The starting design was a 120-residue nanobody directed at a DUF5666 domain-containing protein from Deinococcus. It sat against the target's strands and neighbouring loops, mainly through CDR2 and CDR3.

Target sequence: MLCAALLALSPVAQASTPQPITLKLLREGVLLSGTLKLSRSDELLGVWSSAGRARLMRCEPRCKVVSSLPVPGTLTVGPDARARVVLGGTFKVGQRVGLVFRLKNSQILSVQAVVTR

Starting nanobody: QVQLQESGGGLVQPGGSLRLSCAASGSTSSIVLTGWYRQAPGKQREQVATIFNNGDTDYADSVKGRFTISRDNAKNTVYLQMNSLKPEDTAVYYCNARWFKNPSNFANSWGQGTQVTVSS

Here is the predicted structure of the unmutated complex.
Amino acid sequence: MLCAALLALSPVAQASTPQPITLKLLREGVLLSGTLKLSRSDELLGVWSSAGRARLMRCEPRCKVVSSLPVPGTLTVGPDARARVVLGGTFKVGQRVGLVFRLKNSQILSVQAVVTR
Amino acid sequence: QVQLQESGGGLVQPGGSLRLSCAASGSTSSIVLTGWYRQAPGKQREQVATIFNNGDTDYADSVKGRFTISRDNAKNTVYLQMNSLKPEDTAVYYCNARWFKNPSNFANSWGQGTQVTVSS
Repeated sequence: MLCAALLALSPVAQASTPQPITLKLLREGVLLSGTLKLSRSDELLGVWSSAGRARLMRCEPRCKVVSSLPVPGTLTVGPDARARVVLGGTFKVGQRVGLVFRLKNSQILSVQAVVTR
Repeated sequence: QVQLQESGGGLVQPGGSLRLSCAASGSTSSIVLTGWYRQAPGKQREQVATIFNNGDTDYADSVKGRFTISRDNAKNTVYLQMNSLKPEDTAVYYCNARWFKNPSNFANSWGQGTQVTVSS
């Protein structure tokens, strides 16, 4: 039962999801939707599921795959956001998916997300 | 299940080197990351180094440039090479793995710890 808690175990920045992350179903994967909040600015370096590492994208307005996403206190991802996180694979609505977030200067964040339409 | 066994700790003089090993067994293909933590007497456990299953690594600032984490996938073993050791590196070192029990759930496994003592 490893904690996905807001409370840091060290002096590093705290990371949280103020609302549960959801995964919007796509034809060949899912798109993360939600907000990552940090006590100070940081950088998202990766997201993993059991199926592998997600693609990180920045859209302005065209989308490009990037190696990291800046988190200037908060980062919002989703279908209408400039930042997107896409996991490949086969998913179904209602499925719970474990996710591991790697941040540059913060503790690793682990959460569960639900697949939605 | 993932089980971890550490080895390689010991007594070393300041400036010396040690290599810690963390051998994993069980459902090793489900591991996302393996890391080293340390705890000195009277202090909280702190992260030292982490290696992700894609090969990316993270280090605590206090060990950058002196410690190197690496992995041998054939042996299911993660190493911590510790160079230029200082008395403040004295601690029990623990190996940790975070792994997926299934697509929805993950777990952590911890080793029993190995003592590292840096003293004259």

Residues are numbered sequentially along each chain, and all mutations are in the binder. In CDR2, F52 lay against target W48, R102 and I108, while D56 and D58 formed salt bridges with target R102. In CDR3, F100 and F106 flanked target G98. All structures and outcomes described here were computed, not measured.

Round 1 tested N53→W + R98→Y, replacing residues that hydrogen-bonded to target W48 and S110, respectively. Predicted binding was lower than for the starting design. W53 packed against target W48 without the hydrogen bond, and Y98 kept the bond to target S110. The binder shifted, pulling V32 and F52 off target W48, which may explain the decline.

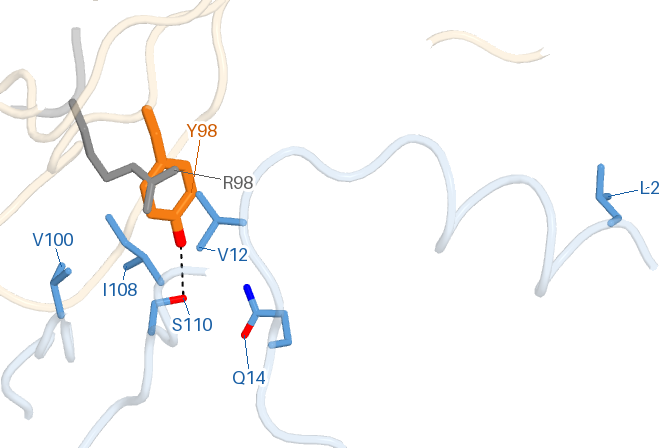
R98→Y near target V12, V100, I108 and S110, with the old side chain gray, the new one orange and target residues blue. Dashes in these pictures mark polar contacts in a single prediction; the description keeps to bonds found in a majority of the models.

Round 2 introduced L33→R in CDR1, where leucine rested on target I108. The variant was predicted to underperform the running best by a wide margin. No reliable binding mode emerged; a long, charged side chain probably suited this hydrophobic spot poorly.

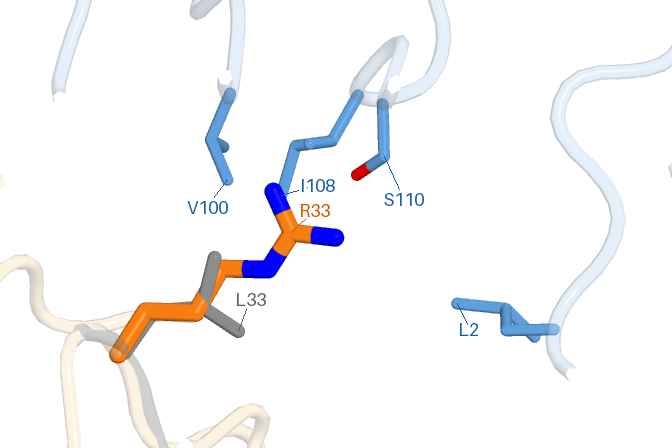
L33→R, overlaid on the earlier pose, near target V100, I108 and S110.

Round 3 combined L33→S + S104→A. L33 contacted target I108, and S104 lay against target R96, hydrogen-bonding to its backbone. The modelled interaction gained strength, and this variant became the running best. S33 only grazed target I108, A104 still packed against target R96 and kept a backbone hydrogen bond to target Q112, and F100 now reached target V100. Smaller side chains may have let the loops settle, although neither mutation could be credited alone.

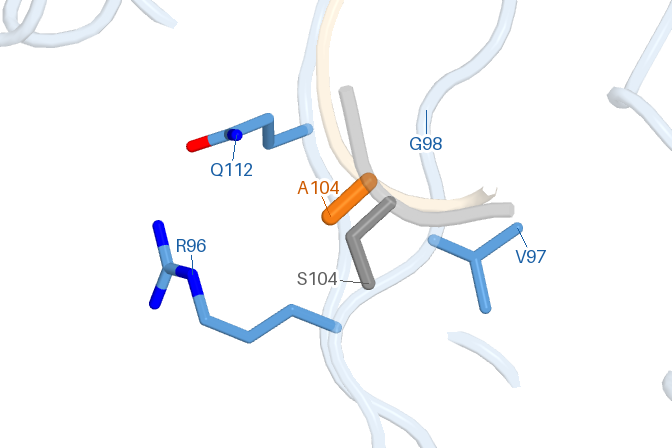
S104→A beside target R96, V97, G98 and Q112.

Round 4 tested N53→D + R98→H. N53 hydrogen-bonded to target W48, and R98 now lay against target I108. Relative to the running best, the prediction was worse. D53 kept the bond to target W48, and H98 touched target V100, I108 and S110, so the contacts offered no clear explanation.

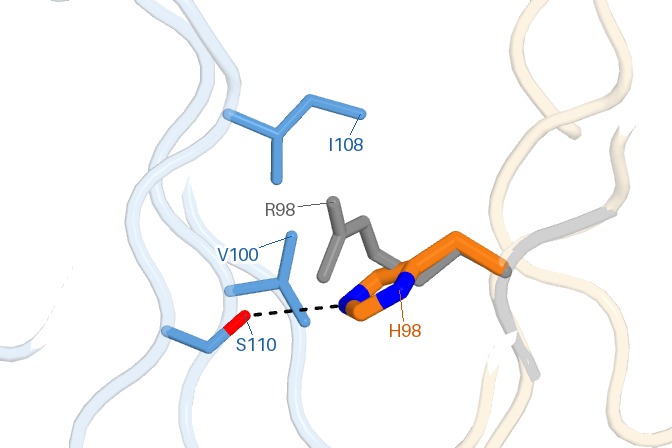
R98→H near target V100, I108 and S110.

Round 5 made F100→L, at a CDR3 ring that covered target S49, S50, G98 and V100. The variant showed greatly reduced predicted binding. It could not be placed on the target with confidence. Glycine leaves its backbone exposed, and a flat ring probably covered that surface better than branched leucine could.

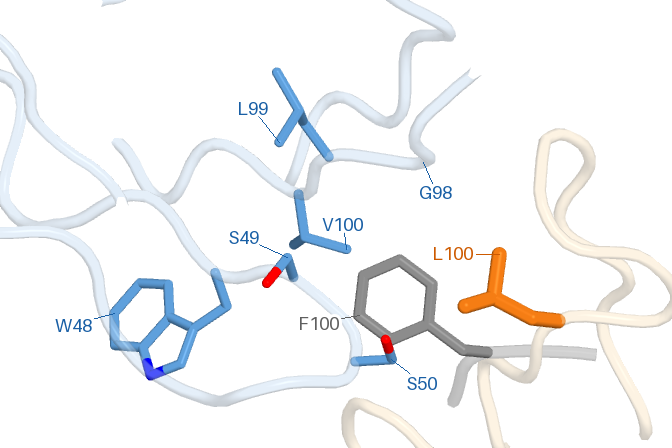
F100→L among target W48, S49, S50, G98 and V100.

Round 6 tested N54→V, at a CDR2 residue resting against target R53. Calculations indicated that it strongly disfavored complex formation. V54 contacted target W48 and R53, and D56 gained a salt bridge to target R53, so lost contacts were not the evident cause. Asparagine can adopt turn conformations that valine resists, and the loop may have been strained.

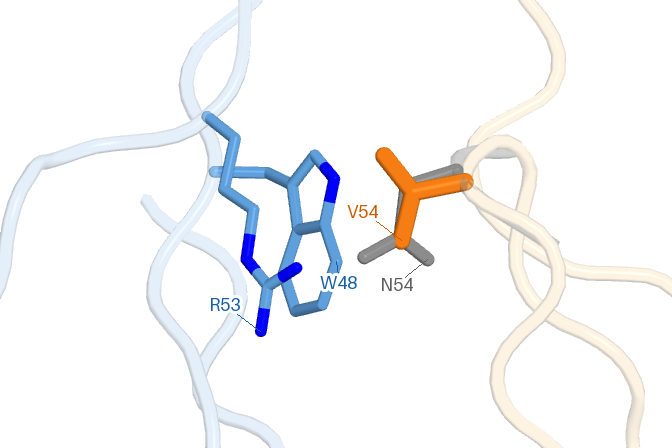
N54→V beside target W48 and R53.

Round 7 introduced F52→W, where phenylalanine lay against target W48, R102 and I108. Predicted binding was higher, and the mutation was carried forward. W52 retained those partners and added target V100, while framework Q47 gained a hydrogen bond to target S106. The larger indole probably filled this mostly nonpolar patch more completely.

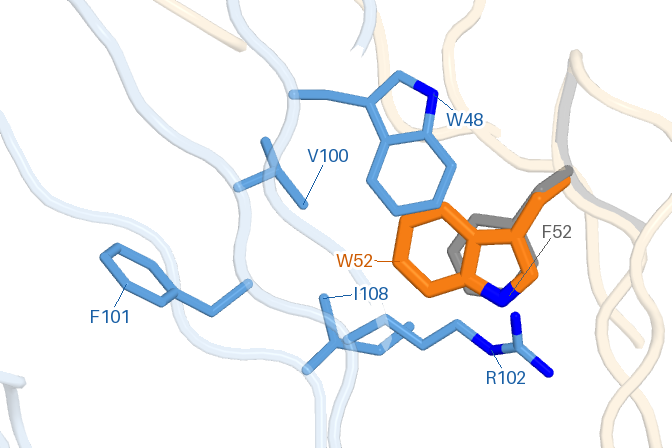
F52→W among target W48, V100, R102 and I108.

Round 8 combined V32→M + A104→I, at residues packed against target W48 and R96, respectively. The variant underperformed the running best in the prediction. M32 added target V100, but I104 lacked the backbone hydrogen bond to target Q112. R98 also lost its bond to target S110, and F100 left target V100, suggesting that the added bulk disturbed CDR3.

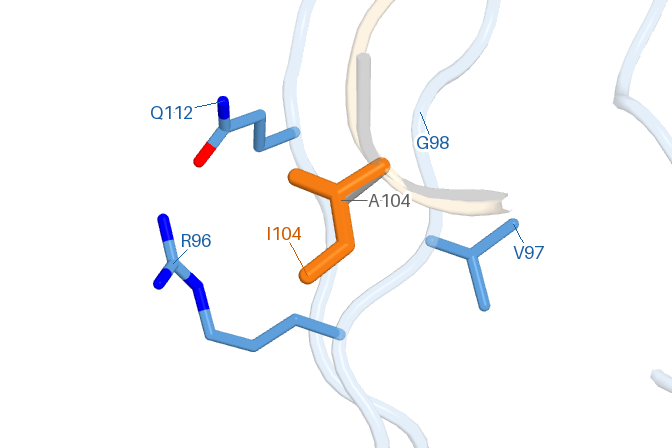
A104→I near target R96, G98 and Q112.

Round 9 made N102→D, at a CDR3 residue that only brushed target S50. The modelled interaction kept about the same strength, and the mutation was not retained. D102 made no lasting target contact, and N105 lost its hydrogen bond to target Q112. Both interactions were apparently peripheral.

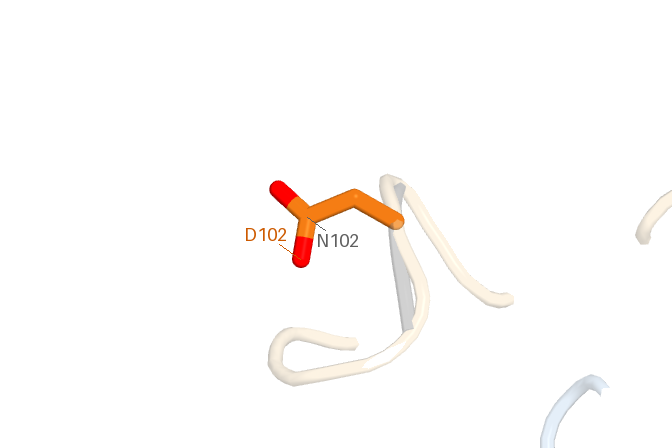
N102→D, with no target residue close enough to be drawn.

Round 10 tested F100→Y + A104→L. F100 covered target S49, S50, G98 and V100, and A104 contacted target R96 and Q112. The computed result was far worse than the running best. Y100 hydrogen-bonded to the backbone of target W48 and G98 but left target V100, while L104, like I104, lacked the backbone bond to target Q112. The new polar contacts apparently could not offset a poorer fit, although either mutation might have been responsible.

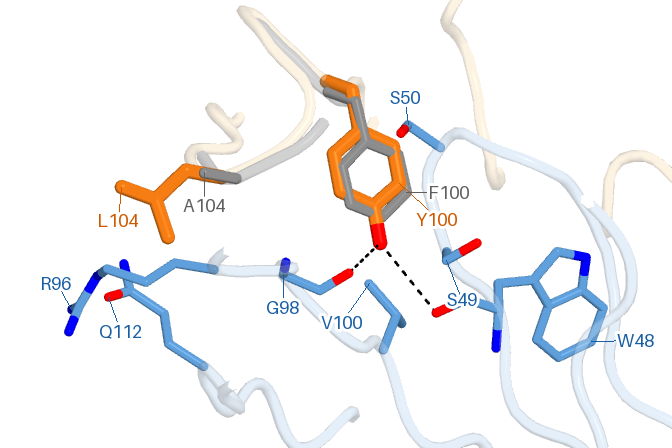
F100→Y + A104→L near target W48, S50, R96, G98 and Q112.

Round 11 combined F100→I + F106→Y. Both phenylalanines lay on target G98, and F106 also touched target S110 and V111. Predicted binding was greatly reduced. I100 retained only target S50, and Y106 hydrogen-bonded to the backbone of target S110 but left target G98. Uncovering that glycine probably contributed.

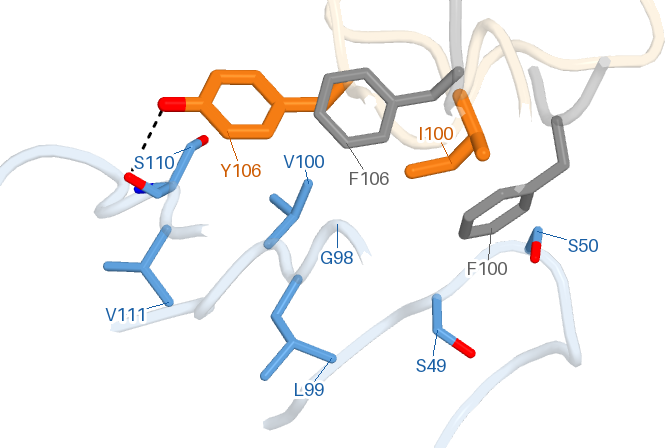
F100→I + F106→Y near target S50, G98, S110 and V111.

Round 12 tested W52→A + N102→Q. W52 spanned target W48, V100, R102 and I108, whereas N102 skimmed target S50. Calculations indicated that the pair strongly disfavored complex formation. No dependable pose was found. Removing the indole was the likelier cause, since position 102 had tolerated aspartate.

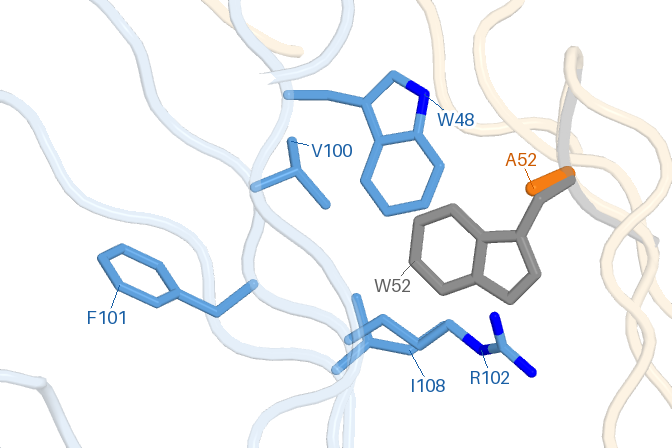
W52→A, overlaid on the earlier pose, near target W48, V100, R102 and I108.

Round 13 introduced P103→N, at a CDR3 residue that formed a backbone-to-backbone hydrogen bond with target G98. Predicted binding held steady, and the running best was unchanged. N103 preserved that bond and added one to target S50. The addition brought no evident benefit, perhaps because it merely replaced bonds to water.

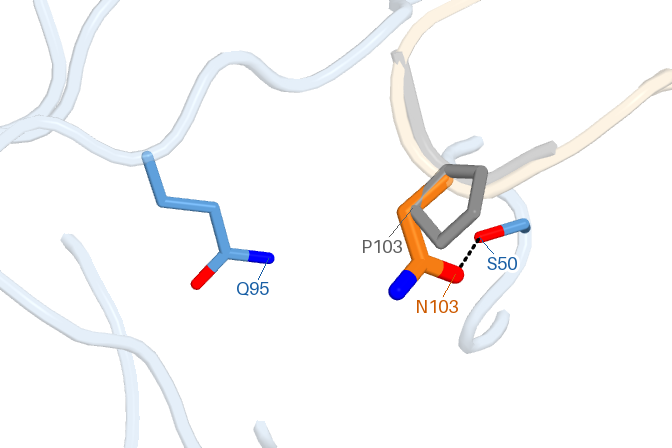
P103→N near target S50 and Q95.

Round 14 combined T57→Q + R98→W. T57 had marginal contact with target R102, while R98 lay against target V100 and I108 and hydrogen-bonded to target S110. The variant was predicted to underperform the running best. Q57 remained marginal, and W98 packed against target I108 and S110 without the hydrogen bond. Because Y98 and H98 had made that bond in variants that also declined, arginine's flexibility or charge may have mattered, although position 98 was never changed alone.

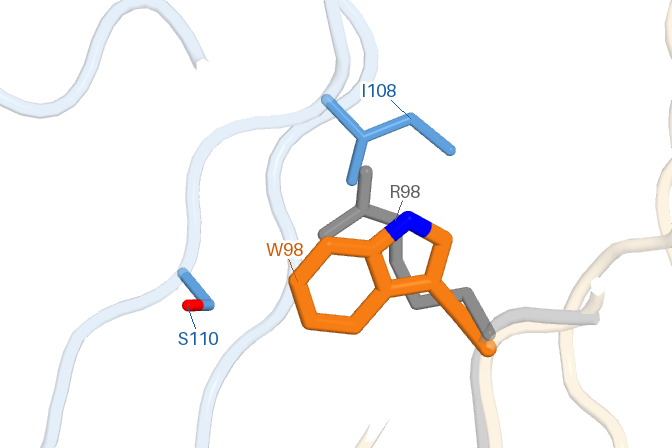
R98→W beside target I108 and S110.

Round 15 tested N53→W + P103→F, at residues hydrogen-bonded to target W48 and G98, respectively. The modelled interaction lost much of its strength. F103 kept its backbone bond and reached target F91, Q95 and V97. However, W53 again lacked the bond to target W48, N54 left target R53, and Q47 lost its bond to target S106, suggesting disruption around CDR2.

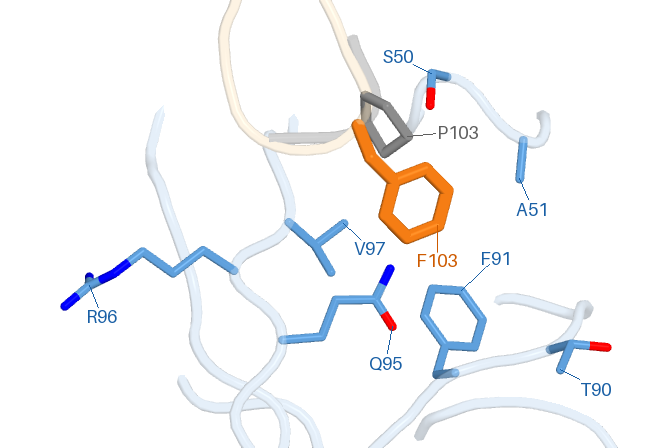
P103→F near target F91, Q95 and V97.

Round 16 combined D58→F + P103→Y. D58 formed a salt bridge with target R102, and P103 bonded to the backbone of target G98. The prediction was worse than for the running best. Y103 kept the backbone bond, but F58 only grazed target K104, and Q47 lost its bond to target S106. The missing salt bridge was a plausible cause.

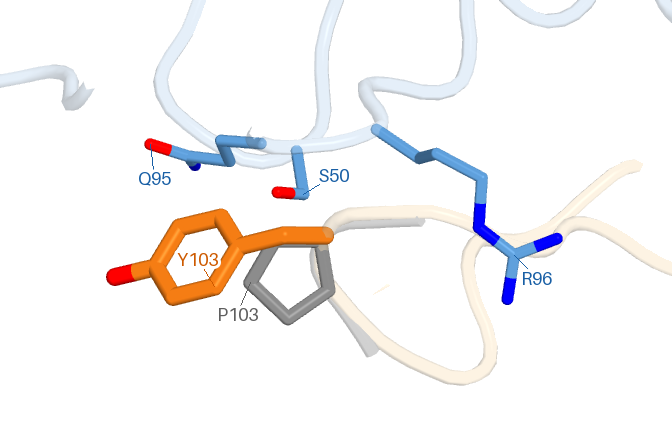
P103→Y near target S50, Q95 and R96.

Round 17 made T57→A, at a CDR2 residue in faint contact with target R102. Predicted binding was essentially unchanged, and the mutation was not kept. A57 was equally peripheral, suggesting that this side chain contributed little. In CDR3, A104 gained a backbone bond to target G98, while F106 left target V111.

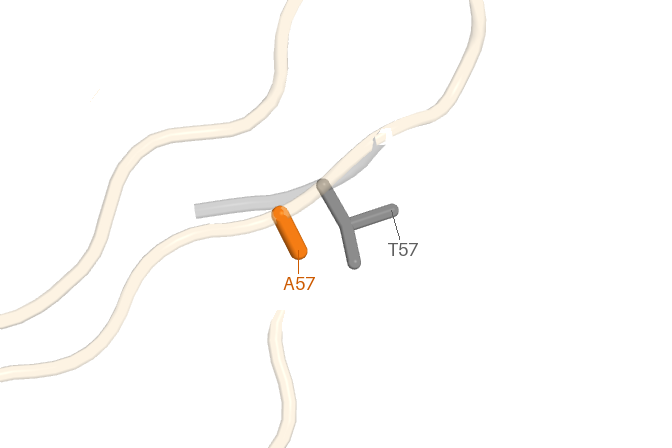
T57→A, with no target residue close enough to be drawn.

Round 18 tested W52→M + P103→W. W52 covered the patch around target W48 and V100, and P103 paired with the backbone of target G98. Calculations indicated that complex formation was strongly disfavored. The binder had no well-defined placement. Methionine probably could not replace the broad ring, although W103 may also have interfered.

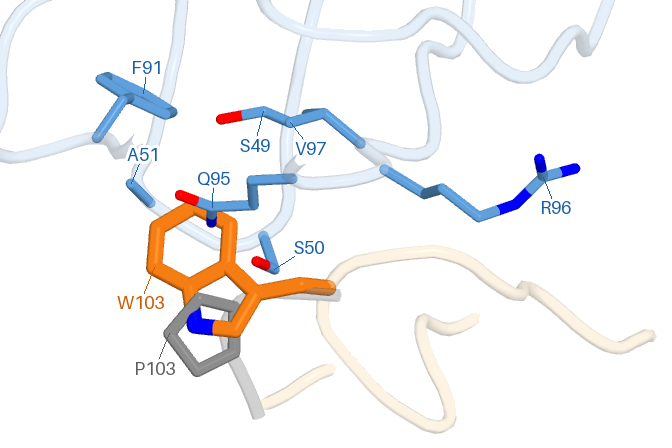
P103→W near target S50, F91, Q95 and V97.

Round 19 introduced W52→L, at the indole lying against target W48, V100, R102 and I108. Predicted binding was far lower, and no trustworthy pose emerged. This single mutation suggested that hydrophobicity alone was insufficient and that the patch called for an aromatic surface.

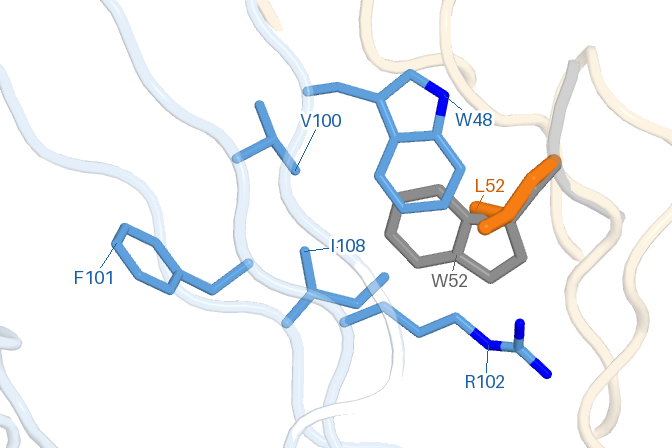
W52→L, overlaid on the earlier pose, near target W48, V100, R102 and I108.

The best design overall came from round 7 and carried L33→S + F52→W + S104→A. It had a confidently modelled interface and was predicted to bind far better than the starting design.

Final nanobody: QVQLQESGGGLVQPGGSLRLSCAASGSTSSIVSTGWYRQAPGKQREQVATIWNNGDTDYADSVKGRFTISRDNAKNTVYLQMNSLKPEDTAVYYCNARWFKNPANFANSWGQGTQVTVSS

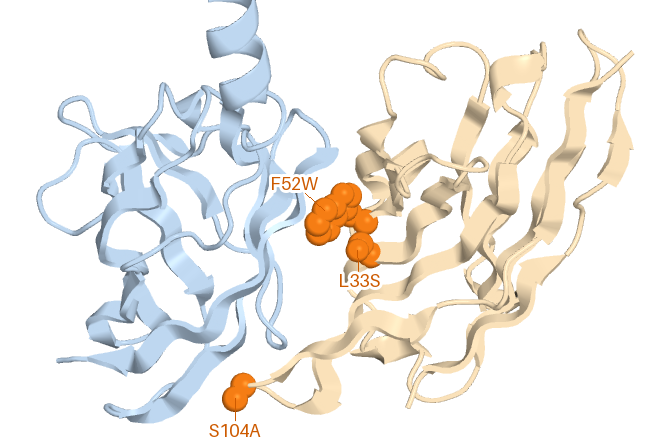
The final complex, with the target pale blue, the binder pale orange and side chains that differ from the start shown as orange spheres.

The predictions favored two aromatic anchors on the binder: tryptophan at 52, against target W48, V100, R102 and I108, and phenylalanine at 100, across target S49, S50, G98 and V100. Asparagine was preferred to valine at 54. The favored design also kept D56 and D58 on target R102, N53 on target W48, R98 and F106 on target S110, and a backbone bond from position 103 to target G98, although the evidence for these was less direct. Small residues at 33 and 104 were favored as a pair, while binder positions 57, 102 and 103 tolerated modest changes. The predictions argued against aliphatic replacements for either anchor, arginine at 33 and, less certainly, bulky residues at 53, 103 and 104. Added contacts alone did not reliably improve predicted binding.